The target was a YlbF family regulator from Mycoplasmatota: MKPLSKIEELLALFDDSDLIKRYHKFEETINGDKELLKRLAQMKALQRQLVNAKAIHKKNAIEQFQNEYDVMRHDIENNPLVETYLDLQNELNDILIEVKEIIETEINKELSKYNFVSEK

The starting design was a 65-residue minibinder: MSRRSFIDFFESRKFILRAFISLFRYAIKFLKENPDNPEARKEALEKLMEMLKRMDEVMKEFEEE

Predicted complex (target, then binder):
Amino acid sequence: MKPLSKIEELLALFDDSDLIKRYHKFEETINGDKELLKRLAQMKALQRQLVNAKAIHKKNAIEQFQNEYDVMRHDIENNPLVETYLDLQNELNDILIEVKEIIETEINKELSKYNFVSEK
Amino acid sequence: MSRRSFIDFFESRKFILRAFISLFRYAIKFLKENPDNPEARKEALEKLMEMLKRMDEVMKEFEEE
């Protein structure tokens, strides 16, 4: 019997993670909210208009599209569903950064077994 | 051109996190398994490390304002 490795511990944790399950469930909720998705598409169109206006330096158009974008952003940011989803993303992101570091460490350990040197 | 806005942040982060979860799940399973070919495993590990380093660049770009 071999002892549990950090990789085997991560796999078990990842498959049973309550946070990841909650994130996927909430992602399904977001993806099923047609009104929210419509508002996001409208905001994306405003963003493209704003980018185009900035590229050609049309000052009045920039101000108009920026104001419209800011109003719509504010409405979306204050949607409780969006707030909750963003909070879950932040929690998940913090955990994923930690998991990434462990994975990188294990990869480097195994690569050193092959006597590979990172020559750059 | 504008680098990042809220809508880019919201939509990109959703896609990026899903991709990271999938990448990490794959990487964890790959590290647990022992392939038949050591040279193929070495090459795959190097590519996987490159993808993980790419995550840092993606995250930095994503958070610029």

The site stretched across several target helices. Binder helix 1 ran from a patch around target L40, M43 and L86, past the polar Q89 and N90, to a nonpolar surface formed by F14, L96 and I103. Binder helix 2 lay along the target's C-terminal region, including K100, I107 and E110. All structures and changes in binding described here came from computation, not experiment.

## Mutant 1: L31F

Binder L31, late in helix 1, rested against target I107. The prediction for L31F was that it bound far worse than the starting design. No reliable pose emerged, but the aromatic ring may have been too bulky for the space that leucine occupied.

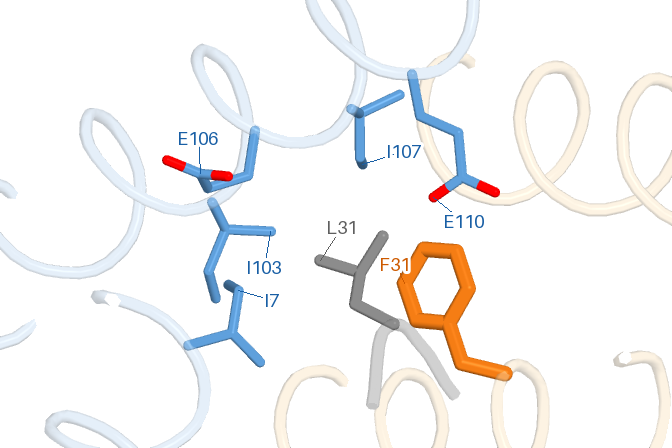
L31F is overlaid on the earlier pose near target I103 and I107, with the old side chain gray, the new one orange and target residues blue. Only one of the repeated predictions is pictured each time, with dashes for its possible hydrogen bonds; the discussion ignores those that don't recur across predictions.

## Mutant 2: F6L

Binder F6, at the start of helix 1, touched target M43, R73, I76, E77 and L86 and made a backbone hydrogen bond to Y69. F6L was predicted to lose much of the starting affinity. The mutant could not be placed with confidence. Leucine preserved the nonpolar character but probably filled this pocket less completely.

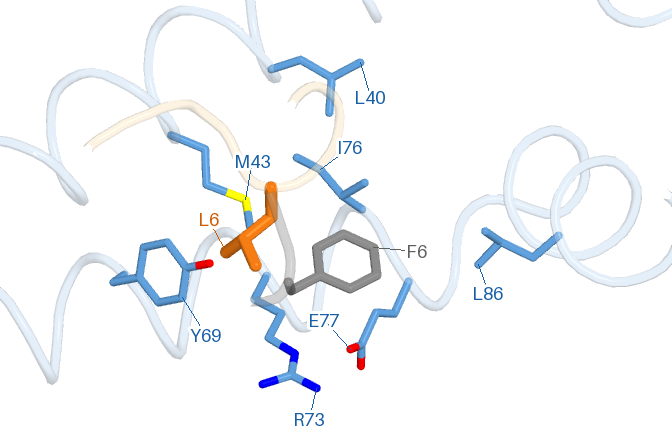
F6L is overlaid on the earlier pose among target M43, R73, I76 and L86.

## Mutant 3: I7Q

The neighboring binder residue, I7, lay against target L40, M43 and K44. With I7Q, the modelled complex seemed far more loosely bound. Its geometry was uncertain, although a polar amide would plausibly be costly to bury against leucine and methionine.

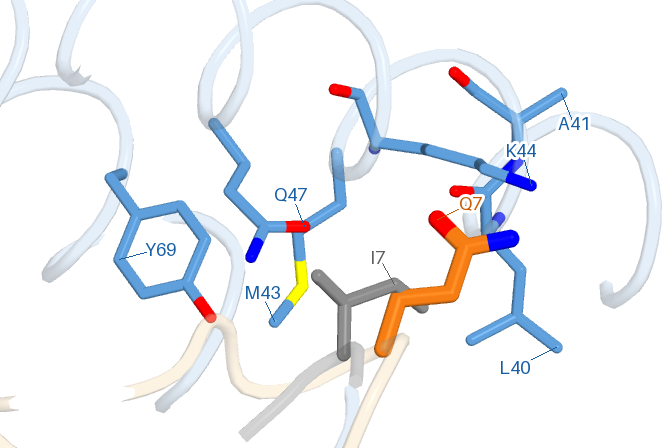
I7Q is overlaid on the earlier pose beside target L40, M43 and K44.

## Mutant 4: F6Y

F6Y added a hydroxyl to the binder ring that sat among target M43, I76 and L86. Against the running best, still the starting design, the computed result was far worse, with no dependable pose. The hydroxyl may have lacked room or a hydrogen-bonding partner. Together with F6L, this suggested a pocket sensitive to both shape and polarity.

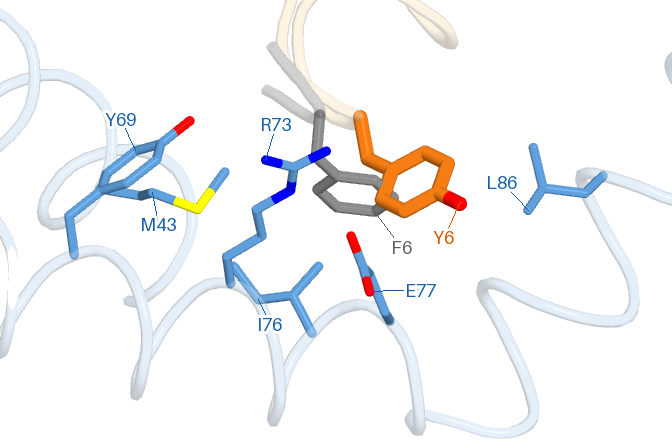
F6Y is shown with target M43, Y69, I76 and E77.

## Mutant 5: F24L

Binder F24, in helix 1, contacted target F14, L96, V99, K100 and I103. Once edited by F24L, the binder was expected to bind more strongly, and it became the running best. Leucine kept the same partners. Binder F20 gained contacts with target I97 and K100, while binder R13 and K32 stopped packing against target N90 and E8, respectively. The smaller side chain may have let this part of the helix settle more comfortably.

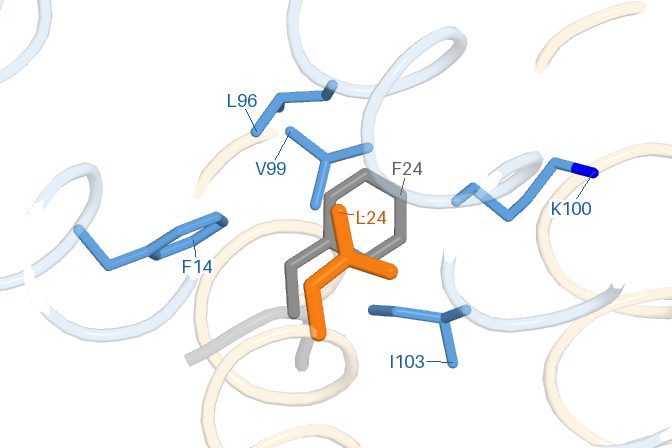
F24L is shown with target F14, L96, V99, K100 and I103.

## Mutant 6: I21K

In the F24L design, binder I21 of helix 1 touched target F14 and L96. All told, the I21K mutant was predicted to bind far more weakly. No trustworthy arrangement was found, perhaps because lysine brought a charge onto a nonpolar surface.

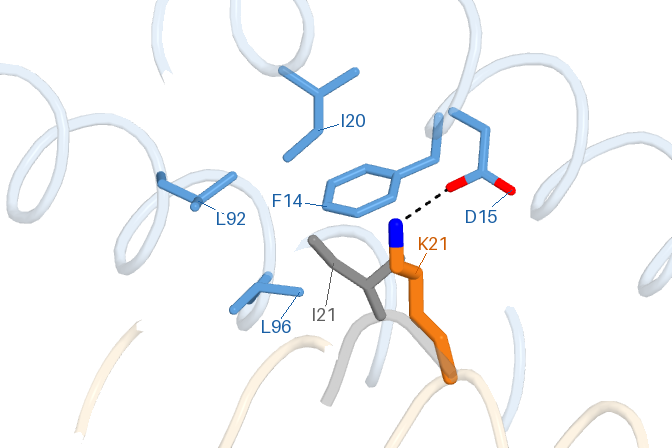
I21K is shown near target F14, D15 and L96.

## Mutant 7: A27L

Binder A27 presented its methyl group from helix 1 to target I103. For A27L, the computed verdict was much poorer binding than the running best. The pose was unresolved, but the helices probably approached too closely here to admit leucine.

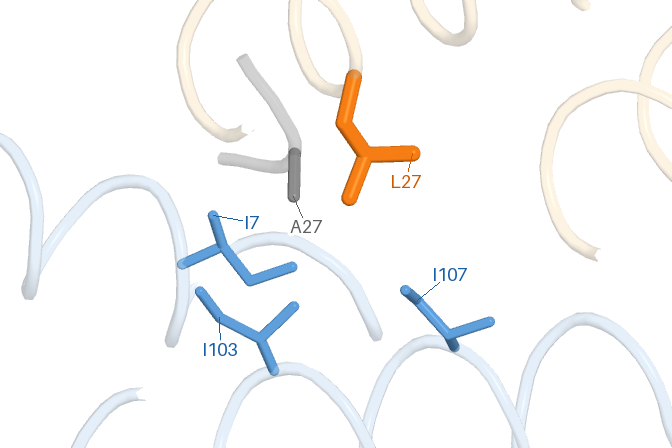
A27L is shown beside target I7, I103 and I107.

## Mutant 8: S2P

Binder S2, in the N-terminal loop, had no persistent contact with the target. S2P was predicted to gain affinity and was carried forward with F24L. Proline made no steady contact either, but binder I7 now reached target Q47 and Y69, with a backbone hydrogen bond to the latter. Because proline restricts the backbone, it may have acted indirectly by organizing the entry into helix 1.

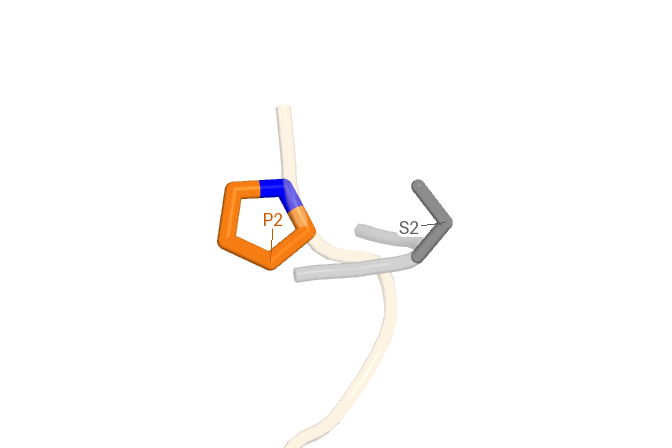
S2P is shown with no target residue close enough to be drawn.

## Mutant 9: I21R

I21R placed arginine at the binder position facing target F14 and L96. The modelled complex appeared much less tightly bound than that of S2P/F24L, and no convincing pose was obtained. As with lysine, the likely cost was stripping water from a charged group while giving up isoleucine's compact packing.

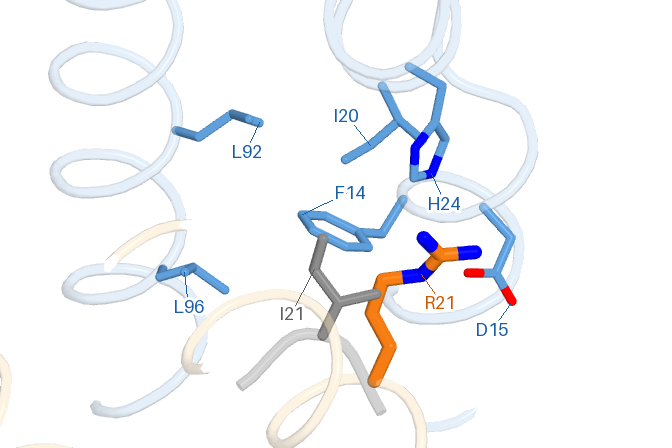
I21R is shown near target F14, D15, L92 and L96.

## Mutant 10: F10Q

Binder F10, early in helix 1, nestled against target L40, Y85 and L86. Relative to the running best, F10Q was predicted to bind worse. Glutamine traded that packing for a hydrogen bond to target Q89. Binder S5 also lost its hydrogen bond to target Q47, and binder F6 lost its contacts with target M43 and Y69. The new polar bond apparently could not replace a ring that helped seat this end of the helix.

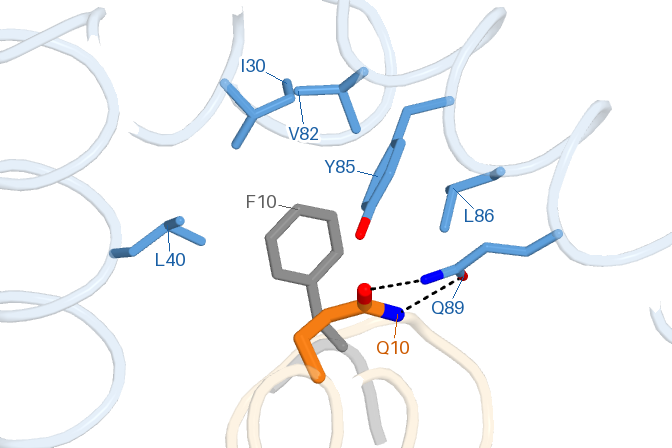
F10Q is shown with target L40, Y85, L86 and Q89.

## Mutant 11: R13M

Binder R13, in helix 1, lay along target Q89 and hydrogen-bonded to N90. When edited by R13M, the binder was expected to bind far less strongly. Its placement was uncertain. Methionine is long and flexible but cannot donate a side-chain hydrogen bond, which this polar stretch of the target may have required.

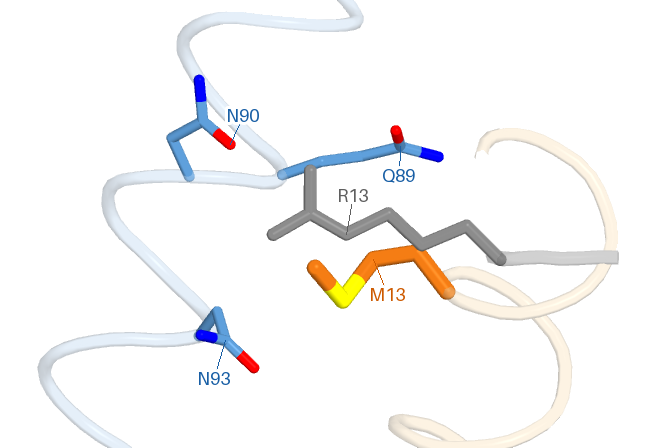
R13M is overlaid on the earlier pose beside target Q89, N90 and N93.

## Mutant 12: S5D

Binder S5, in the loop just before helix 1, hydrogen-bonded to target Q47. Overall, the S5D mutant was computed to bind more strongly, making S2P/S5D/F24L the running best. Aspartate bonded to target Y69 as well as Q47. Its branched carboxylate probably bridged these side chains more readily than the serine hydroxyl could, and negative charge also generally suits the N-terminal end of a helix.

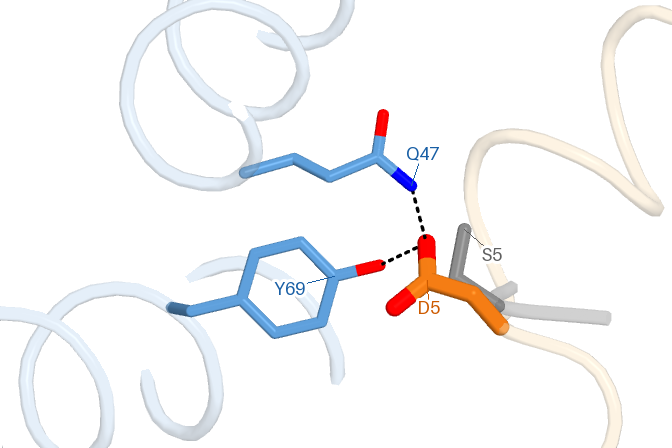
S5D is shown with target Q47 and Y69.

## Mutant 13: N34S

Binder N34 sat in the loop between the helices, without a lasting target contact. The prediction for N34S was that it bound about as well as the running best, which was retained. Serine likewise found no steady partner, so the interface presumably had little to gain or lose.

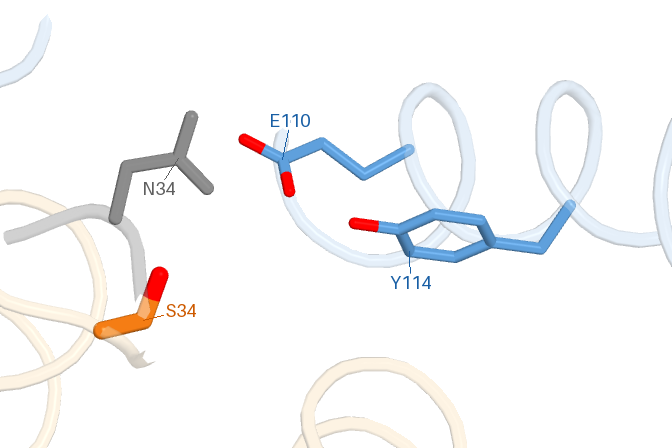
N34S is shown with target E110 and Y114.

## Mutant 14: R13M

R13M was next made in the design carrying S5D, where binder R13 still met target Q89 and N90. The mutant was predicted to suffer a large loss of affinity and again lacked a reliable pose. The added bonding in the loop seemingly did not compensate for removing arginine's polar tip.

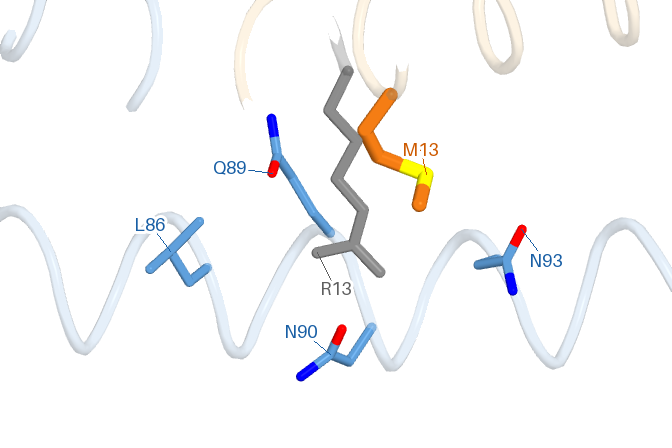
R13M is overlaid on the earlier pose near target L86, Q89, N90 and N93.

## Mutant 15: I7R

Binder I7 by now touched target L40, M43, K44, Q47 and Y69, with a backbone hydrogen bond to Y69. With I7R, the computed complex looked far more loosely held. Arginine only grazed target L40. Binder D5 lost its bond to target Y69, and binder D8 its links to target K44 and Q47, although binder F6, F9 and F10 found new packing against target L40, L86 and I30, respectively. Like glutamine, arginine was probably too polar for the patch, and this end of the helix appeared to shift.

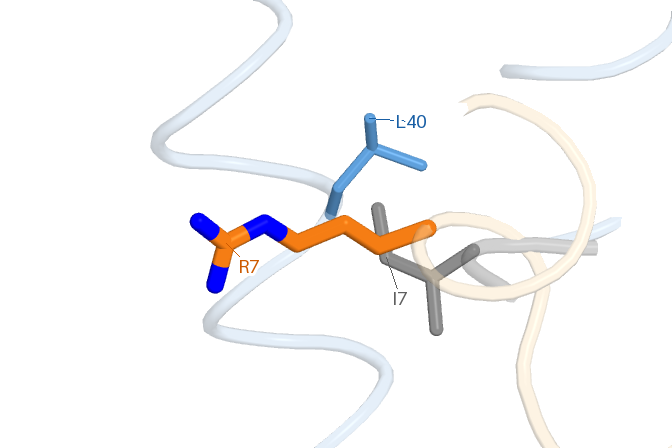
I7R is shown near target L40, with the old binder overlaid on the new pose.

## Mutant 16: R41N

Binder R41, in helix 2, leaned on target E110 and formed a salt bridge with it. Compared with the running best, R41N was predicted to be far worse. No pose could be trusted, but the short, neutral asparagine could not have preserved the charge pairing, which was a likely cause.

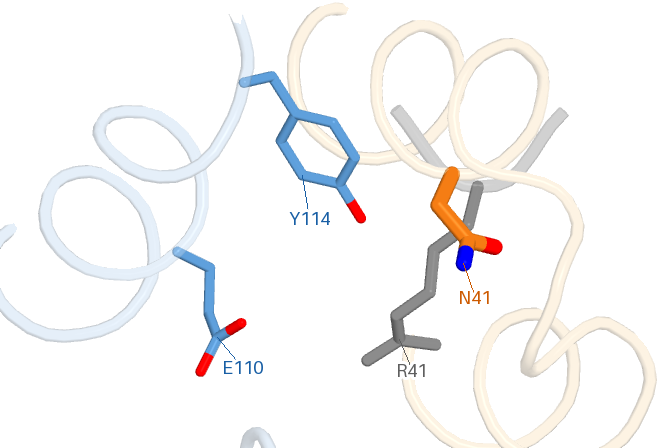
R41N is shown with target E110 and Y114.

## The final design and the target's preferences

The best design overall, S2P/S5D/F24L, was predicted to bind far better than the start and had a confidently modelled interface: MPRRDFIDFFESRKFILRAFISLLRYAIKFLKENPDNPEARKEALEKLMEMLKRMDEVMKEFEEE

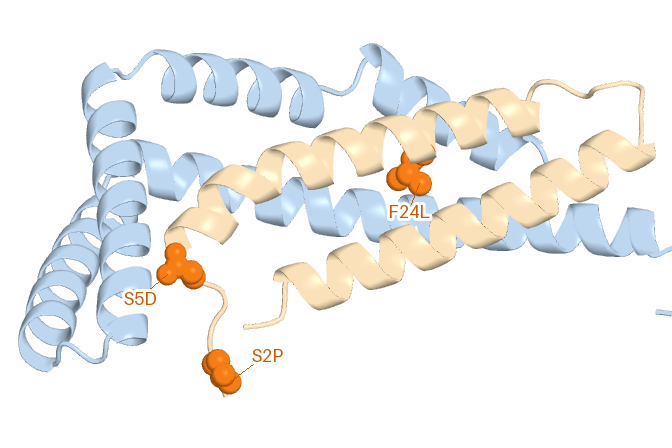
The whole final complex is shown with the target pale blue, the binder pale orange and side chains that differ from the start as orange spheres.

The predictions favored closely fitted nonpolar side chains along binder helix 1. Binder F6, I7 and F10 covered the region around target L40, M43 and L86, while binder I21, L24, A27 and L31 followed target L96, I103 and I107. The preferred size depended on position: phenylalanine did better than leucine at binder position 6, leucine better than phenylalanine at 24 and 31, and alanine better than leucine at 27.

Polar groups were favored where the target offered partners: binder D5 with target Q47 and Y69, binder R13 with target N90, and binder R41 with target E110. Proline at binder position 2 appeared to help indirectly. The substitutions to avoid, on these predictions, were those that put polar or charged groups at binder positions 6, 7, 10 or 21, added bulk at 27 or 31, or removed the arginine at 13 or 41.